The target was RimI, the enzyme that acetylates ribosomal protein S18, from a bacterium of the Terrabacteria group. The site comprised neighbouring helices and the loop connecting them, and the binder was a nanobody of 121 residues.

Target sequence: MTTEPNTSTGIRFAVPDDAPTAARLQVEFAVEFDSPTPSREVLTPRFRALIADASAFVLFAGAPPEPQGYAVVTLRPTVYCDGPLAVLDELYVGPGLRGAGIGTALLEHAIAEVRRRGGGEMHINVDEDDVDARRFYERQGFVNIEPGTDYRMLCYIREL

Starting nanobody: EVQLVESGGGLVQAGGSLRLSCAASGFIFSDYDVDWYRQAPGKQRVVVASISDSGRTLYSNSVKGRFTISRDNAKNTVYLQMNSLKPEDTAVYYCAAAKENPEDPSVTEYWGQGTQVTVSS

Computed backbone of the complex, before any changes:
């Protein structure tokens, strides 16, 4: 065995002390997509709490302080099976790094960890007009049409 | 006292240009990443451009190719050059400087007061 076992493609779990790095990546993600985001100072304690919570995890592609991308997964109980339901909340690879399989590696590691925790299903919300994201997730086996039907499943939201 | 001060906003016709400045007083930009935010009327605040302490830049897709962020550490100033302006660029623009604290896993962040950019058609 080598003295430095390698996870495939350098995927690793964040620890709570990585919260500033996760916050910076979240802002970088929001920049590219013109999305509202809390500031880094607001996000940092939220990421620390989330990374420390057993019902979530964060993966990095590459090591802090300069990871190439990240994924955020949350898990919740469901009445439909013994294991948790997973939501892939964020999946991001930095500009200029796409096409090298980093997004696929992040997703594969996220799925493997969800399976290790007993989960059998993962959800992702994707805007209908984000053709590139839809293509990526569909190639990875995600669907938005219930088997045996001819209509799409929808996510409805309401601000409280 | 620590301040960030934006300047260079104003009224400009579509297709025109403006250069925003974000100048620090009371502290040194060289260790800070700087984000330019904008907030259009009735909308949430979004980041449009960022520059790291090492000079690495990021741009939103809505401004890429039109906006250029740069820094001049000798002047404690970050700039946002905005070319080919469109009415949808109308917003209050804010700079925010953020530094990861070396002694604990937290972030120090300073905000400017904002500068108005109005792009008429």
């Amino acid at each position: 065995m080598t003295t430095e076992p390698n996870t495939s493609t350098g995927i690793r779990f964040a620890v709570p002390d990585d919260a500033p790095t996760a916050a910076r990546l979240q802002v970088e993600f929001a920049v590219e997509f013109d999305s509202p985001t809390p500031s880094r100072e607001v996000l940092t304690p939220r990421f620390r709490a989330l990374i420390a919570d057993a019902s979530a995890f964060v993966l990095f592609a590459g090591a802090p302080p300069e990871p190439q991308g990240y994924a955020v997964v949350t898990l919740r109980p469901t009445v439909y099976c013994d294991g948790p339901l997973a939501v892939l909340d964020e999946l991001y690879v930095g500009p200029g790094l796409r096409g090298a399989g980093i997004g696929t590696a992040l997703l594969e590691h996220a799925i493997a960890e969800v399976r290790r925790r007993g989960g059998g299903e993962m959800h992702i919300n994707v805007d209908e007009d984000d053709v590139d994201a839809r293509r990526f997730y569909e190639r990875q086996g995600f669907v938005n049409i219930e088997p045996g039907t001819d209509y799409r499943m929808l996510c409805y939201i309401r601000e409280l | 006292e620590v301040q960030l001060v934006e300047s260079g906003g104003g009224l400009v016709q579509a297709g025109g240009s403006l250069r925003l400045s974000c100048a620090a007083s009371g502290f040194i930009f060289s260790d800070y990443d700087v984000d330019w935010y904008r907030q259009a009327p009735g909308k949430q605040r979004v980041v449009v451009a960022s520059i790291s302490d090492s000079g690495r830049t990021l741009y939103s897709n809505s401004v890429k190719g039109r906006f250029t962020i740069s820094r001049d550490n000798a002047k404690n100033t970050v700039y946002l050059q905005m070319n080919s302006l469109k009415p949808e660029d109308t917003a209050v623009y804010y700079c925010a400087a953020a530094k990861e604290n070396p002694e604990d896993p937290s972030v120090t962040e300073y905000w400017g007061q904002g500068t108005q950019v109005t792009v008429s058609s």

Residues are numbered sequentially along each chain, not by an antibody scheme. All structures were computed, and every change in binding reflects how a structure prediction model judged the interface, not a measurement.

At the start, the nanobody's CDR3 lay against target P20, R40, E41 and T44, while D33 in its CDR1 formed a salt bridge with target R40. CDR2 met target E28 and V31, and the framework contacted target V31, D34 and P36.

## Candidate 1: positions 35 and 106

With D35E + S106T, predicted binding was stronger than for the starting nanobody. In CDR1, D35 had only grazed target V27 and R40, whereas glutamate, one methylene longer, formed a salt bridge with R40. In CDR3, T106 brushed target P20, T44 and R48 as lightly as serine had. The bridge was the likelier benefit, though neither substitution was tested alone. This became the working design.

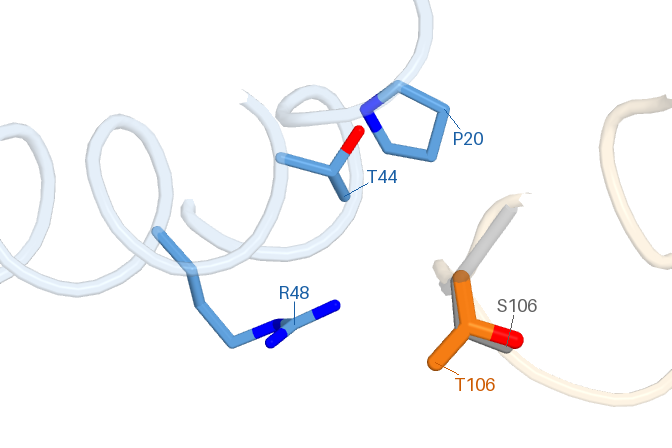
S106T beside target P20, T44 and R48, with the old side chain gray, the new one orange and target residues blue. Each close-up shows one of several predicted models, with close polar atoms joined by dashes; the text counts only contacts that most of the models share.

## Candidate 2: positions 58 and 100

L58D + E100D was predicted to bind far more weakly, and the nanobody could not be placed reliably. In the working design, CDR2's L58 rested against target E28 and P95, while CDR3's E100 touched target P20 and formed salt bridges with R24 and R40. Plausibly, one aspartate was repelled by E28 and the other reached the arginines less comfortably.

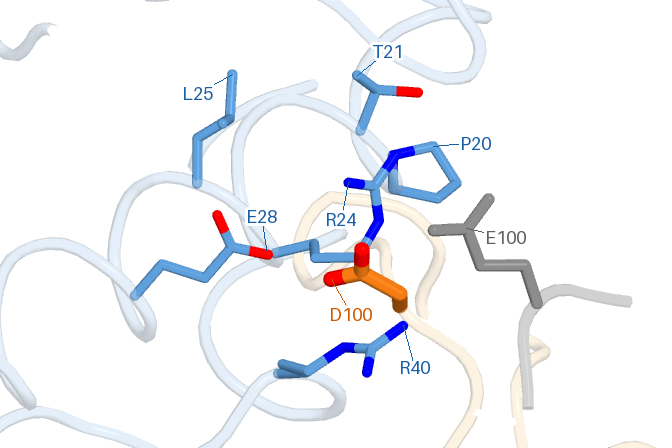
E100D, laid onto the earlier pose, among target P20, T21, R24, L25, E28 and R40.

## Candidate 3: positions 100 and 106

E100D + T106S was expected to be a weaker binder. D100 kept the contact with target P20 and the bridges to R24 and R40, and binder position 106 stayed peripheral. The shorter acid may have had poorer geometry, but the contacts offered no clear explanation.

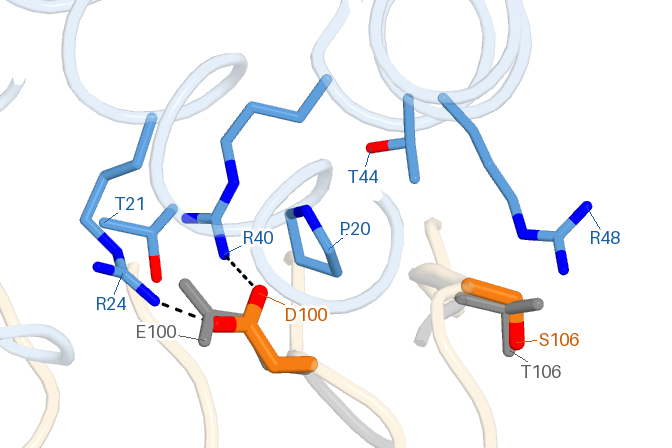
E100D + T106S with target P20, T21, R24, R40, T44 and R48.

## Candidate 4: positions 56 and 58

R56K + L58Y made predicted binding much weaker. In CDR2, lysine lost the arginine's glancing contact with target E66, and tyrosine stayed against target E28 but left P95. The larger ring may have fitted badly where leucine had sat, though these were modest changes for so large a loss.

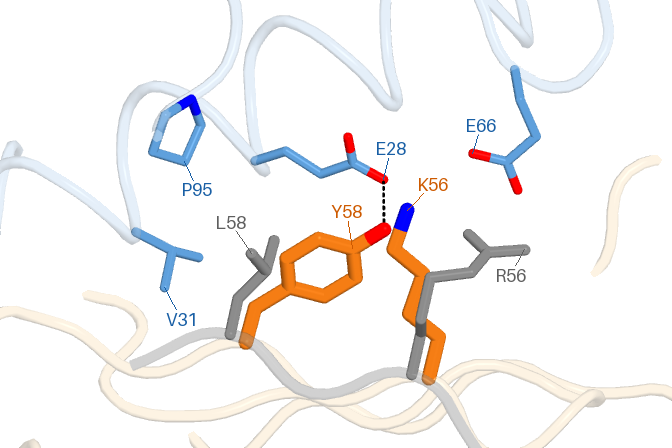
R56K + L58Y near target E28, V31, E66 and P95.

## Candidate 5: positions 33 and 107

D33E + V107I was predicted to bind much more weakly, with no dependable arrangement of the complex. Binder D33 had paired with target R40, and V107 had nestled among target P20, R40, E41 and T44. Each substitution added only one carbon, so the surroundings of R40 may have had little room to spare.

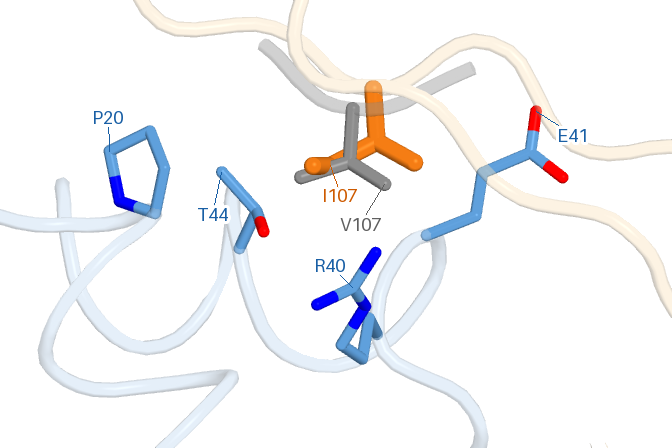
V107I among target P20, R40, E41 and T44.

## Candidate 6: positions 33 and 35

For D33E + E35Q, predicted binding was weaker. Neutral Q35 lost the bridge to target R40 and only skimmed V27. Binder E33 kept its bridge but approached target E28, a like charge. Binder A98 also lost contact with R40, and E109 its hydrogen bond to that residue's backbone, suggesting a generally looser hold on the arginine.

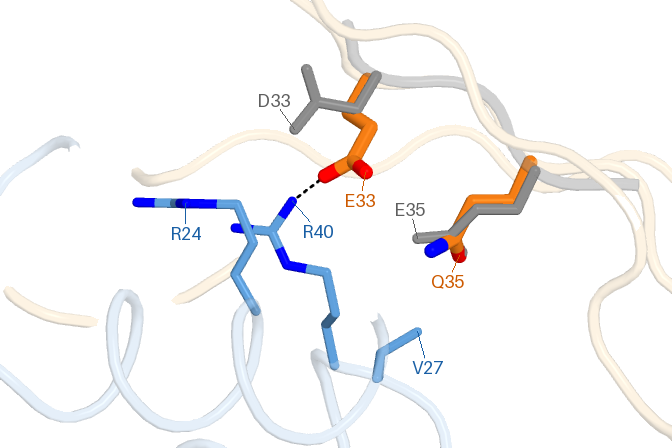
D33E + E35Q beside target R24, V27 and R40.

## Candidate 7: positions 106 and 107

T106S + V107H was expected to be a weaker binder. Neither new residue held a consistent contact with the target. Binder P105 came away from target D17 and P20, and E100 traded its bridge to target R40 for hydrogen bonds with T21. The bulkier, more polar histidine probably could not take valine's place, shifting CDR3.

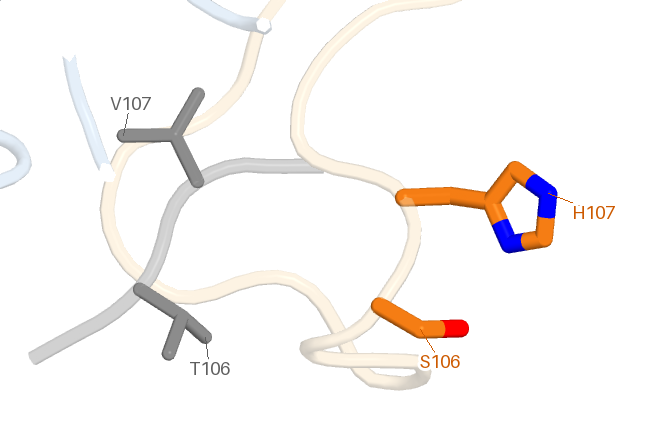
T106S + V107H, with the old binder laid onto the new pose and no target residue near enough to draw.

## Candidate 8: positions 58 and 109

Predicted binding was far weaker with L58R + E109R, and the nanobody's placement was uncertain. Arginines might have seemed suited to nearby target E28 and E41. However, CDR3's E109, despite lying against E41, had hydrogen-bonded to target S39 and the backbone of R40. Arginine's side chain cannot accept such bonds, and losing the leucine may have added to the cost.

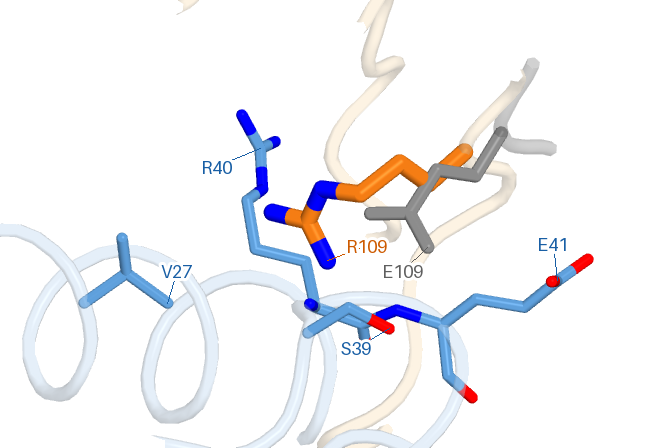
E109R, laid onto the earlier pose, with target V27, S39, R40 and E41.

## Candidate 9: positions 56 and 109

R56K + E109H was predicted to bind more weakly. K56 again found no lasting partner. H109 still lay against target E41, without the clash of charges, but lost the hydrogen bonds to target S39 and the R40 backbone. Those bonds appeared to be worth more than relief from the repulsion.

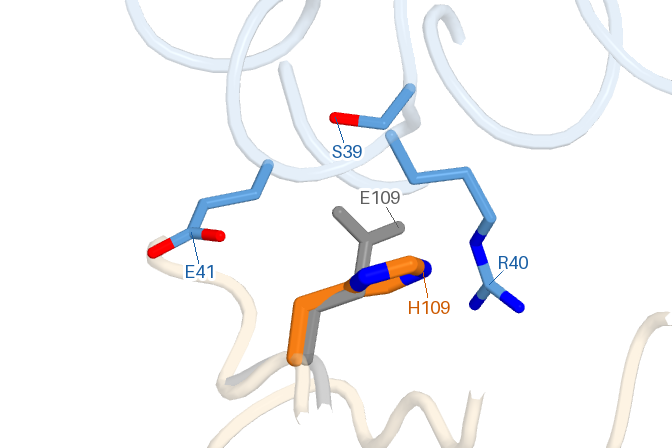
E109H beside target S39, R40 and E41.

## Candidate 10: positions 33 and 59

D33Q + Y59W gave weaker predicted binding. Q33 touched and hydrogen-bonded to target R40 but could not form a salt bridge. In CDR2, W59 only skirted target V31 and E32, and neighbouring S60 lost contact with V31. New contacts from binder E35 to target V27 and from E109 to the backbone of target E41 apparently did not compensate.

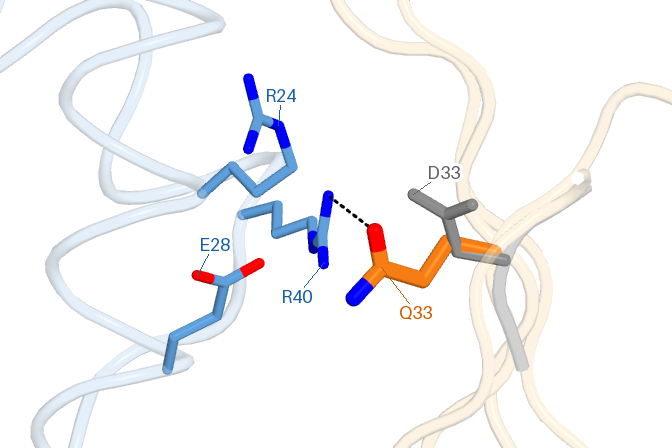
D33Q near target R24, E28 and R40.

## Candidate 11: positions 100 and 109

E100T + E109W was expected to be a far weaker binder, and no trustworthy pose emerged. The pair removed the CDR3 carboxylates that had bridged target R24 and R40 and hydrogen-bonded around target S39. Neither a short neutral threonine nor a bulky tryptophan was likely to replace those interactions.

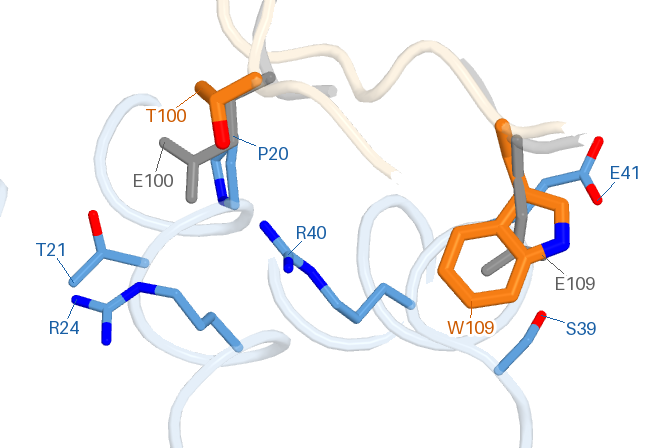
E100T + E109W with target P20, T21, R24, S39, R40 and E41.

## Candidate 12: positions 58 and 109

With L58T + E109N, predicted binding was much weaker, and the complex was too uncertain for its contacts to be read. Both side chains became shorter. Threonine presumably offered less surface to target E28 and P95, while uncharged asparagine may have fallen short of target S39 and the R40 backbone.

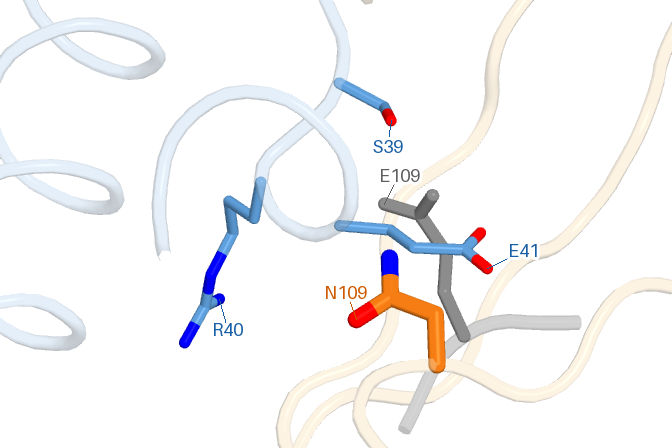
E109N beside target S39, R40 and E41.

## Candidate 13: positions 53 and 105

D53S + P105Y was predicted to bind more tightly and became the working design. In CDR3, Y105 lay against target D17 and P20 as proline had, and kept the backbone hydrogen bond to target R48, though it no longer rested on that residue. Position 53 in CDR2 made no persistent contact before or after. A broader ring or one less negative charge could have helped, but the contacts did not settle the cause.

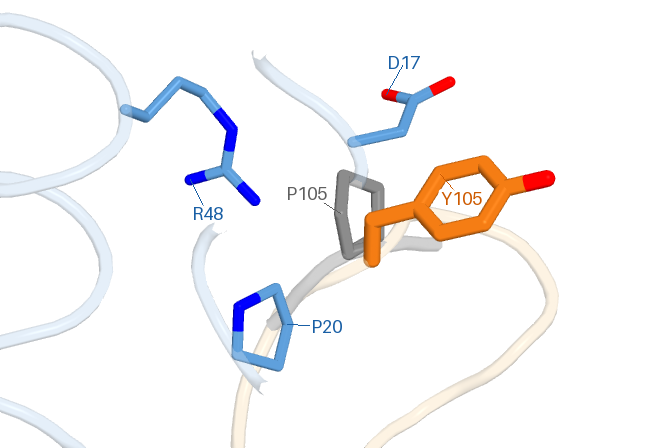
P105Y with target D17, P20 and R48.

## Candidate 14: positions 35 and 105

E35D + Y105P, which restored two starting residues, made predicted binding weaker. D35 gave up the salt bridge to target R40, while P105 kept the tyrosine's contacts with target D17, P20 and R48. This fitted the idea that reach mattered at binder position 35, although losing the aromatic ring may also have counted.

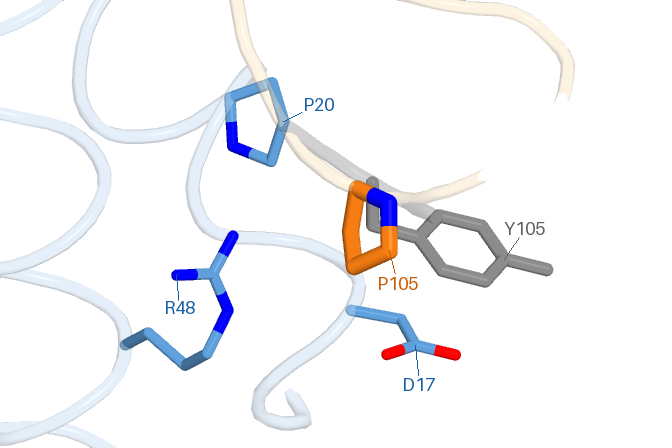
Y105P beside target D17, P20 and R48.

## Candidate 15: positions 35 and 56

E35Y + R56A was expected to be a stronger binder, and both substitutions entered the working design. Y35 replaced the salt bridge with a hydrogen bond to target R40 and lay against both V27 and R40. A tyrosine can offer an arginine a flat surface as well as a polar partner.

In the preceding working design, binder R56 had bridged target E28 and E66 but sat near the positive target R24. Alanine dropped all of these interactions. Either those bridges were worth little beside the repulsion, or the tyrosine more than covered their loss.

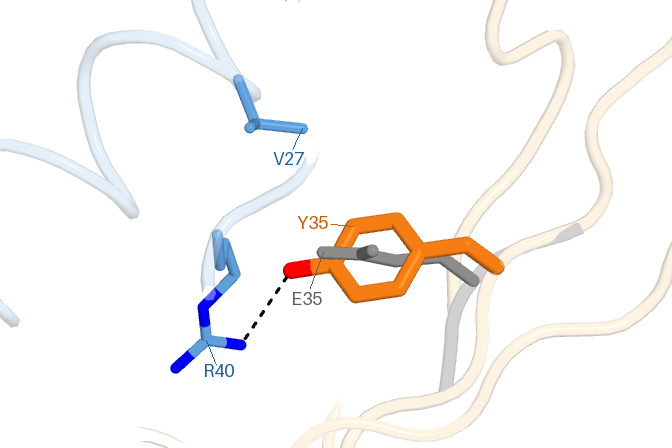
E35Y with target V27 and R40.

## Candidate 16: positions 105 and 107

Y105F + V107R was predicted to bind far more weakly, leaving no credible placement on the target. Phenylalanine removed only a hydroxyl from the residue against target D17 and P20. Arginine was the likelier culprit, since it put a long, positive side chain into valine's compact space beside target R40.

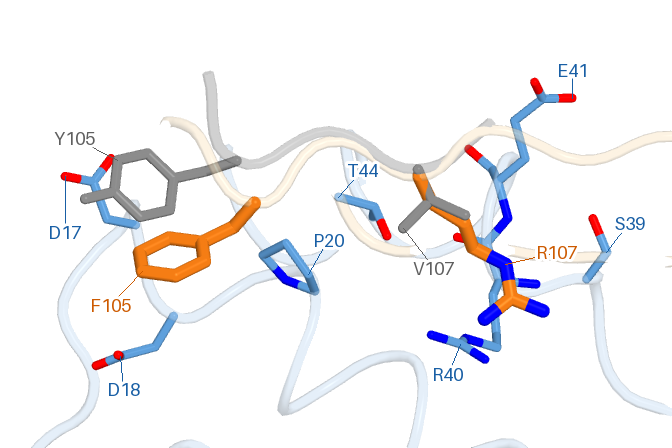
Y105F + V107R, laid onto the earlier pose, with target D17, D18, P20, S39, R40, E41 and T44.

## Candidate 17: positions 105 and 109

Predicted binding was much weaker for Y105G + E109Q. Glycine kept the backbone hydrogen bond to target R48 but had no side chain to cover D17 and P20. Q109 still bonded to the backbone of target R40, yet lost glutamate's hydrogen bonds to S39 and E41. Binder S60 also left target V31. Loosening CDR3 in two places probably compounded the loss.

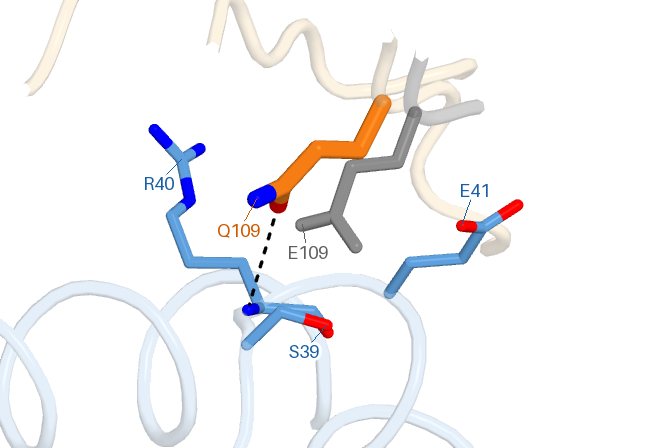
E109Q near target S39, R40 and E41.

## Candidate 18: positions 35 and 105

Y35D + Y105G was expected to be a weaker binder. D35 did bridge to target R40 here, but without the ring's contact with V27, and G105 made only faint contacts. Binder A98 and E100 lost their hold on R40. New contacts from binder D33 to R40 and from W111 to target S39 seemed too little to replace what went with the tyrosines.

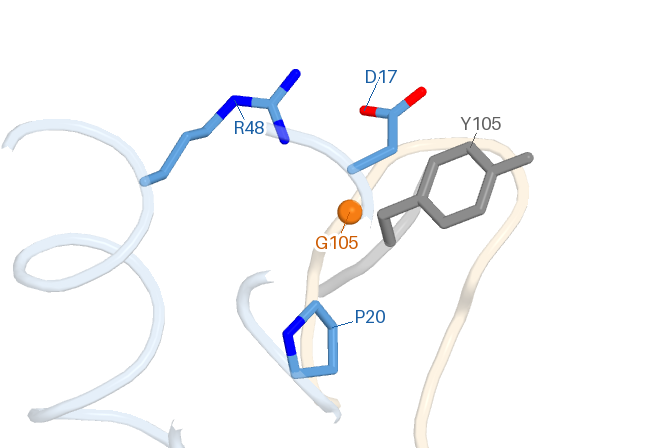
Y105G with target D17, P20 and R48.

## The final design and what the target wanted

Candidate 15 was the best overall. It carried D35Y + D53S + R56A + P105Y + S106T relative to the starting nanobody and was predicted to bind far more tightly, with a confidently modelled interface.

Final sequence: EVQLVESGGGLVQAGGSLRLSCAASGFIFSDYDVYWYRQAPGKQRVVVASISSSGATLYSNSVKGRFTISRDNAKNTVYLQMNSLKPEDTAVYYCAAAKENPEDYTVTEYWGQGTQVTVSS

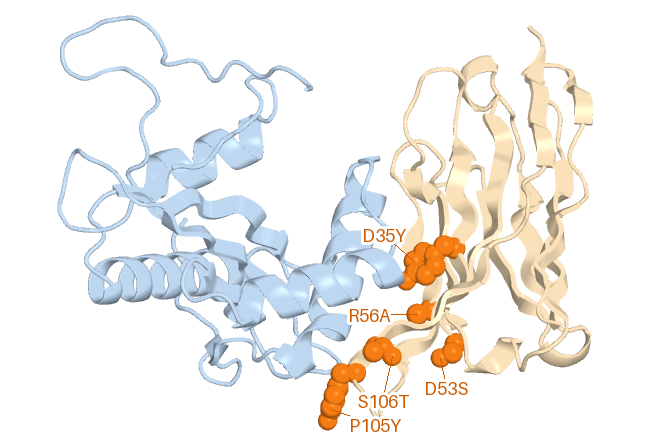
The whole final complex, with the target pale blue, the binder pale orange and side chains that differ from the start as orange spheres.

The predictions favored a binder that surrounded target R40. That meant a short acid at binder position 33, glutamate at 100 to bridge target R24 as well, and compact A98 and V107 alongside. At binder position 35, the better designs had more reach than aspartate offered, and the best had a tyrosine that also covered target V27.

Around this centre, they favored glutamate at 109 to hydrogen-bond with target S39 and the adjoining backbone, tyrosine at 105 over target D17 and P20, and leucine at 58 against target E28. Binder framework residues Q44, V46, V47 and S60 to S62 held the target stretch from V31 to P36 but were never varied. Binder positions 53 and 56 tolerated small, neutral residues without lasting contacts.

The changes to avoid, by these predictions, were enlarging V107, replacing L58 or E109, altering the length or charge of D33 or E100, and reducing position 105 to glycine. Because substitutions always came in pairs, each preference remained an inference, best supported at binder positions 58, 107 and 109, where several different replacements all accompanied weaker predicted binding.